# Shaping an antibody against a Streptomyces SRPBCC protein

The target is an SRPBCC domain-containing protein from Streptomyces. Its site combines loops rich in proline and glycine with a helical surface, and both carry exposed glutamates.

Target sequence: MPEDTLQPHGFTVHRTYPATTQEVFDAFLAVYGPQPEEWVLESQLDLRPGGRWWLRFAPPGVEPFTEDRRLTVVDPPGLLRYTARIDAPGNPAYETDVTLELTATPDGQTRLALTQTGFPDSELARIFEENWPGVLELAAQRLA

Starting antibody Fv: VH: EVQLQQSGAELVKPGASVKLSCTASGFTTTMLYMHWVKQRPEQGLEWIGRISPYSGKTKYDPKFQGKATITADTSSNTAYLQLSSLTSEDTAVYYCARGIFFKYWGQGTTLTVSS VL: DIVLTQSQKFMSTSVGDRVSVTCKASQNVGALLAWYQQKPGQSPKALIYSISTRYSGVPDRFTGSGSGTDFTLTISNVQSEDLAEYFCQQDNPYSATFGGGTKLEIK

In silico complex, binder last:
């Protein structure tokens, strides 16, 4: 059955890094953090349970949009959960749930799984799913 | 079923203007830009510019400022490329493209500028 | 202004070979690098985005690699249907640019 018949829509993306779980956790935050990003226009992070992580993005192919994130679980190095309210031009605002899971492998690497659910339709889910590999690649470049 | 359907081939005279169209179907969002790309054999692919179908805001490669005008009609999901003061250098295939990293491409429109 | 240079305009190979198409950016493009295939008489087809991620349906003999300013599209076990021109591309909030293209000929 096609994924677009399920509601809410979502996905999981995976990546393995030659780094510790703590290093990967820090790199994930740093992609969005205080450093200049070519597509992260604004970023404000209160890294604690219940904290806010507000972002304004200009990724390739779309007009700038915002994510208003609320952290629900902050359990470094292995777990980060947040809700993300997405307010993009041309769409009613909607809220998704994001879970970042980091697992050490026996050979000393880290397996990342990022799950995002709650999209109002499969087109929006696919756009975000296709955007995540770029974010994860930027994290890899920081770990190199 | 996502599709970008472009208007048919054009044969026009130097000095004239032409307006090419690209109609999007299978998209429910207006957040994705529509891009225009020119292709001549010796020049490869050249990005002309883009438009937001939501806001109407455009951006152009400097080489095409003054030559190209990109517009959109959101009610018909159609973007347009108007080219002015045509010369033989404007003879090319013109593509529309859309999506993250130009995932979707139209079939192309051949423009021939000839006397 | 970002310039993408594909230094080899033409490459010739045989079925079963391994070839590498290179792309050099004038400045760091982060992960904002994609590859396209254009077969004769057809529109460009998206192959790889974010340096190394294949679109669904793209054979795994196509691989992307690189970082910073130096990028490579590698085709392993070249097939006759891989006869095409290959373009790198970057897209950021300000502009999009393409490399000049590399025509792959198969003998």
């Amino acid at each position: 059955m096609p994924e677009d018949t399920l509601q809410p829509h979502g996905f999981t993306v995976h990546r393995t890094y030659p780094a510790t779980t703590q290093e990967v956790f820090d790199a994930f935050l740093a992609v969005y953090g205080p450093q200049p990003e070519e597509w992260v226009l604004e970023s404000q992070l209160d890294l604690r349970p219940g904290g806010r992580w507000w972002l304004r993005f200009a990724p390739p192919g779309v007009e700038p949009f915002t994510e208003d994130r609320r952290l629900t679980v902050v359990d470094p190095p292995g777990l980060l959960r947040y809700t993300a309210r997405i307010d993009a031009p041309g769409n009613p605002a909607y809220e998704t749930d994001v879970t970042l899971e980091l697992t050490a492998t026996p050979d000393g690497q880290t397996r990342l799984a990022l799950t995002q659910t709650g999209f109002p339709d499969s087109e929006l889910a696919r756009i975000f799913e296709e955007n995540w590999p770029g974010v994860l690649e930027l994290a890899a470049q920081r770990l190199a | 079923e996502v599709q970008l359907q472009q208007s048919g081939a054009e044969l026009v005279k130097p000095g004239a203007s032409v307006k090419l169209s690209c109609t999007a179907s299978g998209f429910t969002t207006t957040m994705l830009y529509m891009h225009w790309v020119k292709q001549r054999p010796e020049q490869g692919l050249e990005w002309i510019g883009r438009i937001s179908p939501y806001s109407g805001k455009t951006k152009y490669d400097p080489k095409f400022q003054g030559k190209a005008t990109i517009t959109a009609d959101t009610s018909s999901n159609t973007a347009y490329l108007q080219l002015s003061s045509l010369t033989s250098e404007d003879t090319a295939v013109y593509y529309c493209a859309r999506g993250i990293f130009f995932k979707y491409w139209g079939q192309g429109t051949t423009l021939t500028v000839s006397s | 202004d970002i310039v993408l240079t594909q230094s080899q305009k033409f490459m010739s190979t045989s079925v079963g070979d391994r070839v590498s198409v290179t792309c050099k950016a004038s400045q760091n493009v982060g992960a904002l690098l994609a590859w396209y295939q254009q077969k004769p008489g057809q529109s460009p087809k998206a192959l790889i985005y974010s340096i190394s991620t294949r679109y669904s349906g793209v054979p795994d003999r196509f691989t992307g690699s690189g970082s910073g300013t130096d990028f490579t599209l590698t085709i392993s076990n070249v097939q006759s249907e891989d006869l095409a021109e290959y373009f790198c591309q970057q897209d950021n909030p300000y502009s999009a640019t393409f490399g000049g293209g590399t025509k792959l000929e198969i003998k």

The prefixes H: and L: mark the binder's heavy and light chains, and unprefixed residues belong to the target. Numbering runs sequentially along each chain. All structures and outcomes here are computed predictions, and none comes from an experiment. Each design is compared with the reference, the best design so far.

## The Gly61–Glu63 loop and the helical surface

Does the design with H:Ser52Asp and L:Ser50Trp outperform the starting antibody?

No, it is predicted to bind far worse, and no reliable bound arrangement emerges. In the reference, H:Ser52 hydrogen-bonds to Glu63 and L:Ser50 to the backbone of Gly134. Aspartate may repel the glutamate, while tryptophan may be too large to sit so near the helix.

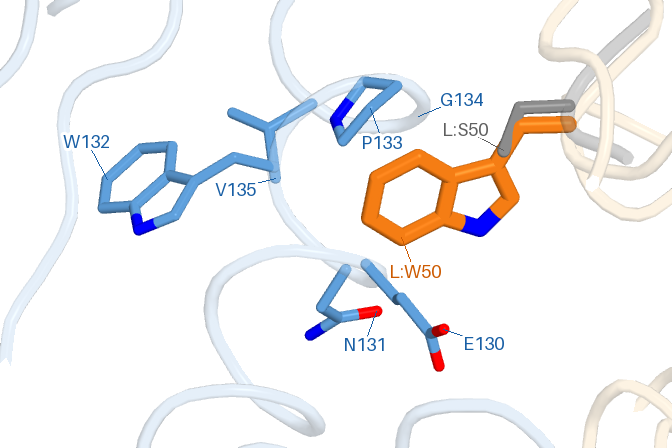
L:Ser50Trp is overlaid on the reference pose near Pro133 and Gly134, with the old side chain gray, the new one orange and target residues blue. Here and below, any dashes link polar atoms that lie close in one sampled model; a bond that most other predictions lack is treated as absent in the text.

What verdict describes the predicted effect of H:Phe27Leu with H:Thr28Ile on binding?

Decline, and a steep one that leaves the binder's placement uncertain. H:Phe27 only grazes Glu123, but H:Thr28 hydrogen-bonds to it through backbone and side chain. Isoleucine keeps threonine's branching without its hydroxyl, which may loosen that hold.

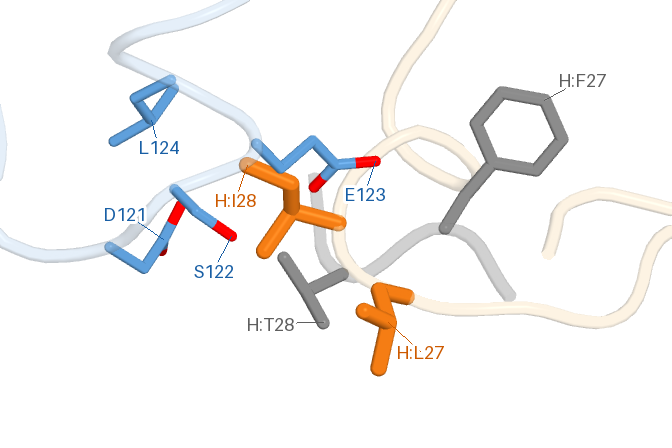
H:Thr28Ile and H:Phe27Leu are overlaid on the reference pose beside Asp121 and Glu123.

Could H:Phe27Tyr, H:Tyr33Asn and L:Ala31Val weaken the interaction?

Yes, the predicted loss is large, with no dependable complex. H:Tyr33 lies along Gly61, Val62 and Glu63, a surface that asparagine probably cannot cover. L:Ala31 nestles against Gly134, Glu137 and Leu138, where valine may crowd the helix.

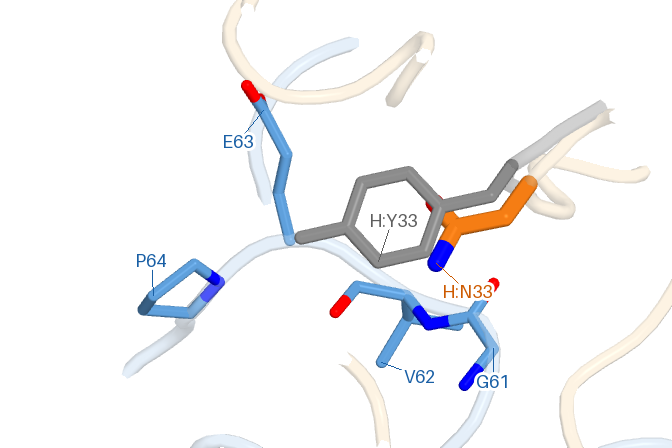
H:Tyr33Asn is overlaid on the reference pose along Gly61, Val62 and Glu63.

How do H:Phe27His, H:Tyr33Lys and H:Ser55Lys affect the bound state?

They are predicted to destabilise it greatly, leaving the new contacts unknown. Lysines might seem suited to acidic Glu63, but they replace a ring resting on the loop and a serine already hydrogen-bonded to that glutamate. Opposite charge may not make up for lost shape.

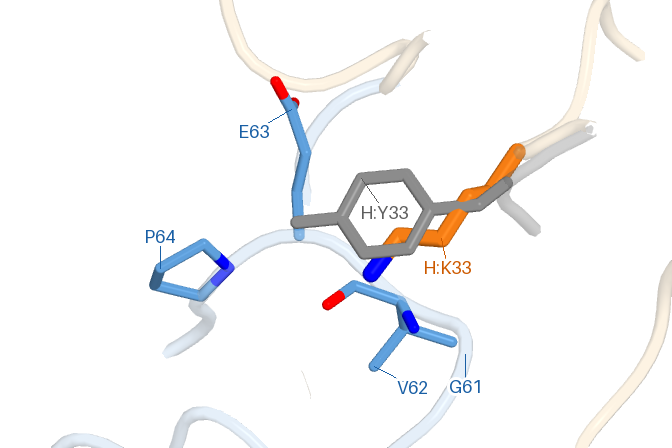
H:Tyr33Lys is overlaid on the reference pose next to Val62 and Glu63.

## The CDR3 loops

Would you agree that H:Ile100Leu with L:Asn92Tyr makes a better binder?

No, predicted binding is about equal. H:Ile100 only brushes Pro60 and Ile127, whereas leucine settles against Gly61 and Asn131. L:Asn92 has no lasting contact, whereas tyrosine touches and hydrogen-bonds to Glu38. The contacts do not explain why this brings no gain, and neither mutation is kept.

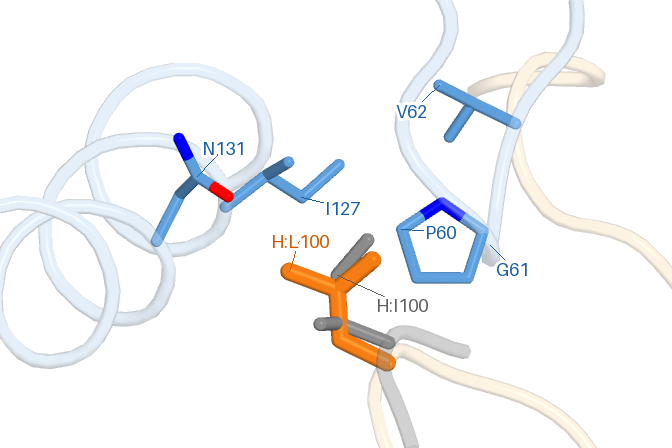
H:Ile100Leu is shown among Pro60, Gly61, Ile127 and Asn131.

## Around Glu63 and Pro133

Were the binder to carry H:Phe27Trp, H:Ser55Asp and L:Tyr55Val, how would it fare?

It is expected to fare far worse, and it has no settled position on the target. Aspartate replaces a hydrogen-bond partner of Glu63 with a like charge, a plausible penalty. H:Phe27 and L:Tyr55 merely skim Glu123 and Glu130 respectively, though their rings may support the binder's own loops.

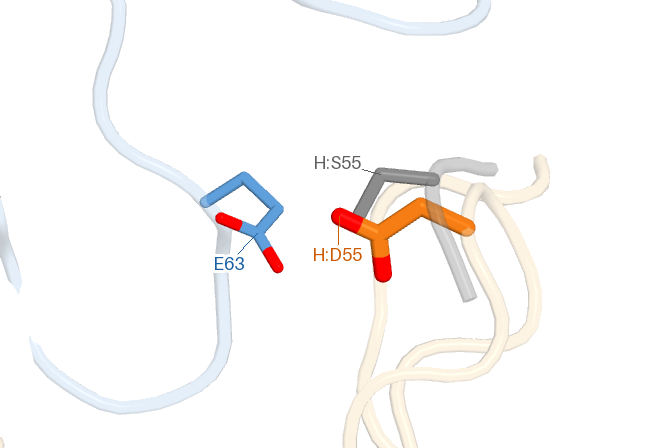
H:Ser55Asp is shown with Glu63.

Is it fair to say that H:Ser52Asn with L:Thr53Asn outperforms the reference?

No, it is predicted to underperform by a wide margin, without a trustworthy structure. H:Ser52 fits against Glu63 and L:Thr53 against Pro133. Asparagine is also polar, but its longer amide may not suit the spacing at either spot.

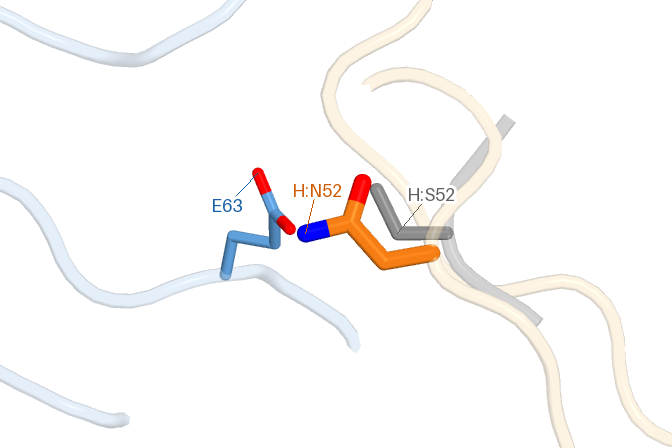
H:Ser52Asn is overlaid on the reference pose beside Glu63.

What do H:Ser55Ile, L:Tyr49Arg and L:Thr53Pro mean for predicted binding?

Decline, again severe and with no clear binding mode. Isoleucine's side chain cannot hydrogen-bond to Glu63. Arginine removes a framework ring that covers Glu130 and Pro133 and bonds to the Glu130 backbone. Proline may also distort the light-chain loop facing Pro133.

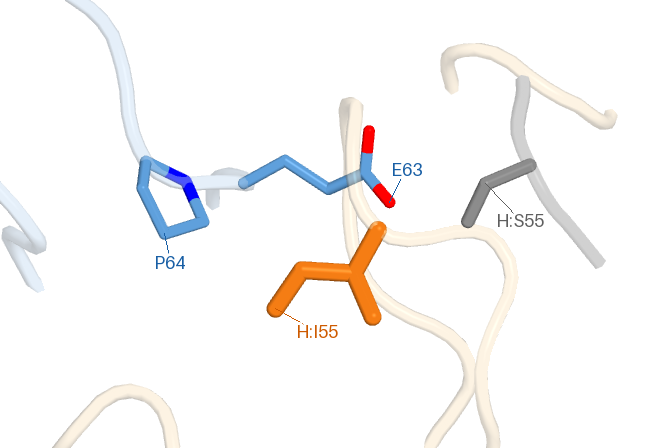
H:Ser55Ile is overlaid on the reference pose near Glu63 and Pro64.

Could H:Tyr33Trp with L:Tyr49Gly loosen the hold on the target?

Yes, modelled binding is far weaker, and the complex is poorly defined. Glycine strips away the ring over Glu130 and Pro133. Tryptophan stays aromatic but may be too broad for the Gly61 loop, although the two effects cannot be separated. The starting antibody remains the reference.

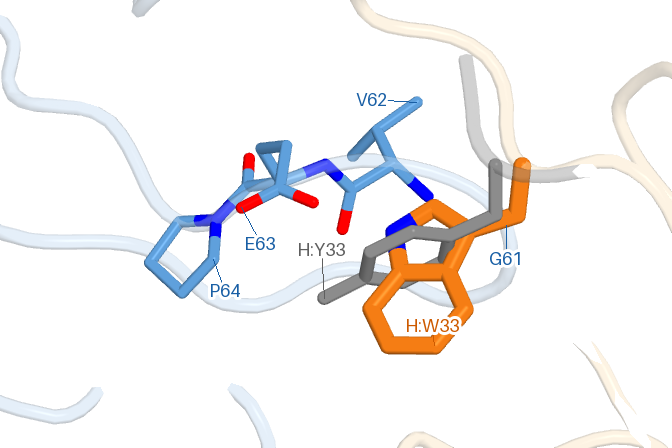
H:Tyr33Trp is shown with Gly61, Val62 and Glu63.

## The loops around Pro60 and Pro89

How would you characterise the impact of H:Tyr54Ile and L:Leu32Phe on the bound state?

It is predicted to be stabilised, and this design becomes the reference. Isoleucine rests on Pro89 and Gly90 as tyrosine did, so that contact needs no ring. L:Leu32 meets Glu38 and Pro60, while phenylalanine meets Trp39 and Pro60, plausibly better company for a nonpolar side chain. The unchanged H:Phe27 also now presses on Glu123. Neither mutation can take sole credit.

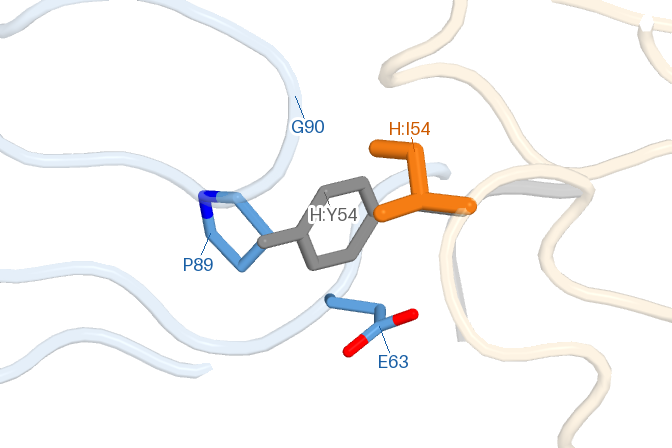
H:Tyr54Ile is shown beside Pro89 and Gly90.

Would you agree that adding H:Tyr33Asn, L:Ala31Gln and L:Tyr55Lys improves the binder?

No, it is computed to bind far worse and cannot be placed with confidence. Asparagine again removes the ring along the Gly61 loop, and glutamine may overfill alanine's space by Gly134. Any attraction between the lysine and Glu130 appears insufficient to compensate.

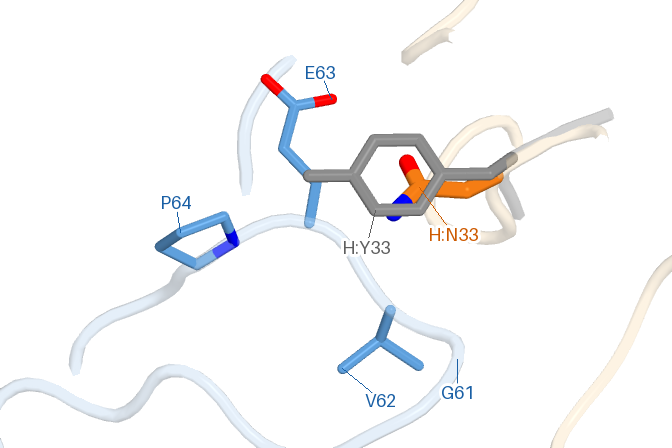
H:Tyr33Asn is shown with the loop from Gly61 to Pro64.

How would the binder fare with H:Thr30Ser, H:Tyr33Phe and L:Tyr94Arg?

It is predicted to bind better, and all three mutations join the reference. Phenylalanine loses tyrosine's hydrogen bond to the Val62 backbone but keeps the loop packing and the backbone bond to Gly61, suggesting that the ring matters more than the hydroxyl. H:Ser30 gives up a faint touch on Gly90. L:Arg94 just reaches Glu37, where tyrosine had no stable contact, and may add some charge attraction. Which change drives the gain is unresolved.

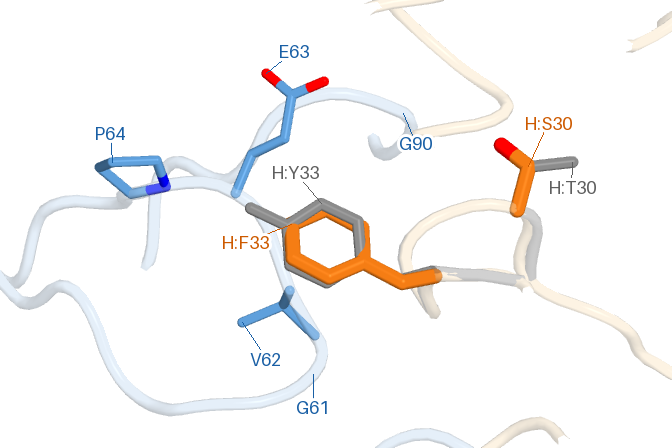
H:Tyr33Phe and H:Thr30Ser are shown with Gly61, Val62, Glu63 and Gly90.

## The helical surface and neighbouring loops

Does the design with H:Phe27Tyr, L:Ser50Lys and L:Pro93Tyr outperform this reference?

No, it falls far behind in the prediction, with no convincing fit. L:Ser50 tucks against Pro133 and bonds to the Gly134 backbone, where lysine may be too long. The tyrosines add a hydroxyl to the ring by Glu123 and replace a rigid proline lightly touching Glu38 and Ala58, so either could contribute.

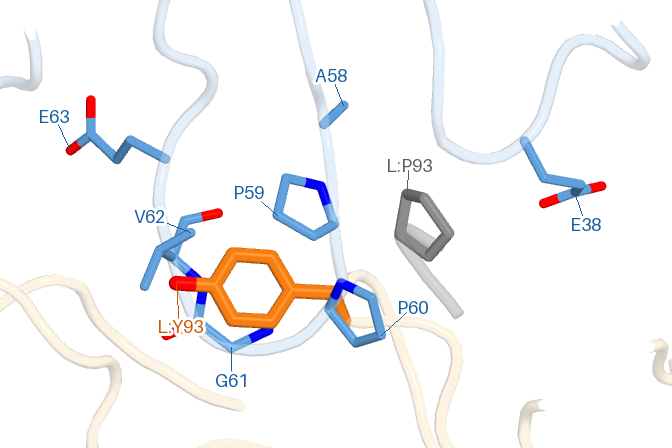
L:Pro93Tyr is overlaid on the reference pose near Glu38, Ala58 and Pro60.

Which word sums up predicted binding with H:Leu32Val, L:Gly30Val and L:Tyr55Asn?

Decline, and a large one. H:Val32 still meets Ile127, and L:Val30 keeps the backbone bond to Gln141 while adding contact with Glu37 and Leu138. L:Asn55 loses only a glancing touch on Glu130. Elsewhere, H:Arg98 gains a salt bridge to Glu123, H:Ile100 leans on Ile127 and H:Phe101 on Glu130. These contacts do not explain the loss.

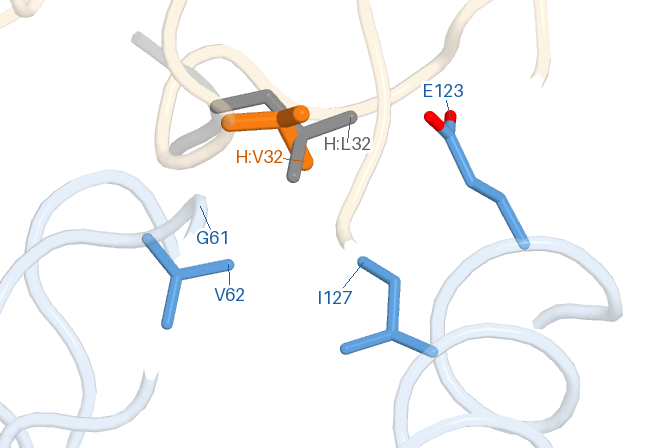
H:Leu32Val is shown with Val62, Glu123 and Ile127.

Could H:Phe33Tyr with H:Ile100Phe weaken the interaction?

Yes, it is predicted to, so the reference stands. Tyrosine restores the bond to the Val62 backbone. H:Phe100 presses on Pro60, Glu130 and Asn131, whereas isoleucine only skims the target. Burying a hydroxyl or crowding polar residues with a ring may cost more than the added contacts return.

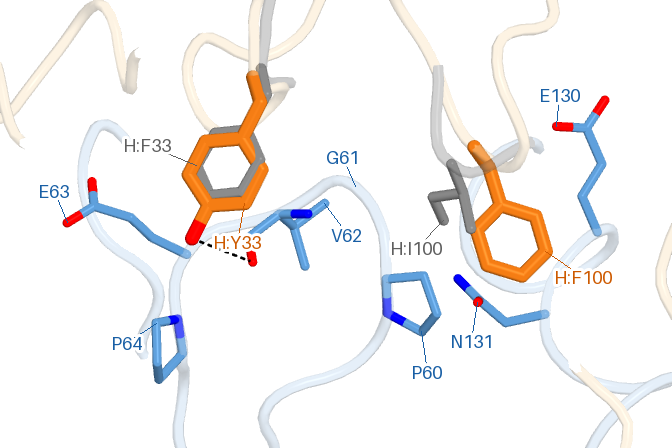
H:Phe33Tyr and H:Ile100Phe are shown with Pro60, Val62, Glu130 and Asn131.

## The whole interface

The best design carries H:Thr30Ser, H:Tyr33Phe, H:Tyr54Ile, L:Leu32Phe and L:Tyr94Arg. It is predicted to bind far better than the starting antibody, with a confidently modelled interface.

Its sequence: VH: EVQLQQSGAELVKPGASVKLSCTASGFTTSMLFMHWVKQRPEQGLEWIGRISPISGKTKYDPKFQGKATITADTSSNTAYLQLSSLTSEDTAVYYCARGIFFKYWGQGTTLTVSS VL: DIVLTQSQKFMSTSVGDRVSVTCKASQNVGAFLAWYQQKPGQSPKALIYSISTRYSGVPDRFTGSGSGTDFTLTISNVQSEDLAEYFCQQDNPRSATFGGGTKLEIK

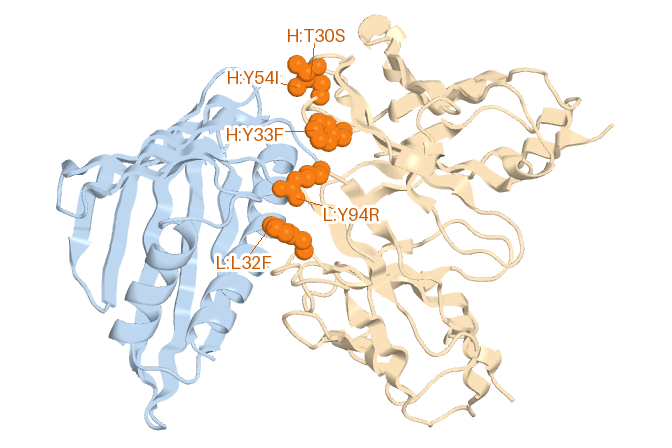
The final complex shows the target in pale blue, the binder in pale orange and the mutated side chains as orange spheres.

What does this target want from a binder?

Because every design combines mutations, preferences at single positions are inferences. On the target's loops, the predictions favor nonpolar surfaces: H:Phe33 along Gly61 to Glu63, L:Phe32 against Trp39 and Pro60, and H:Ile54 on Pro89 and Gly90. For acidic partners, they favor short hydroxyl side chains, with H:Ser52 and H:Ser55 at Glu63 and H:Thr28 at Asp121 and Glu123.

Along the helical surface, they favor keeping L:Ala31, L:Ser50 and L:Thr53 small and L:Tyr49 aromatic, with H:Phe27 on Glu123 and H:Leu32 on Ile127. H:Lys103 supplies a salt bridge to Glu130, though no design tests it.

The predictions argue against acidic or longer replacements for the serines at Glu63, bulk near Gly134, and removing the rings at H:33, L:49 or L:55. Neither added positive charge nor added contact reliably improves predicted binding.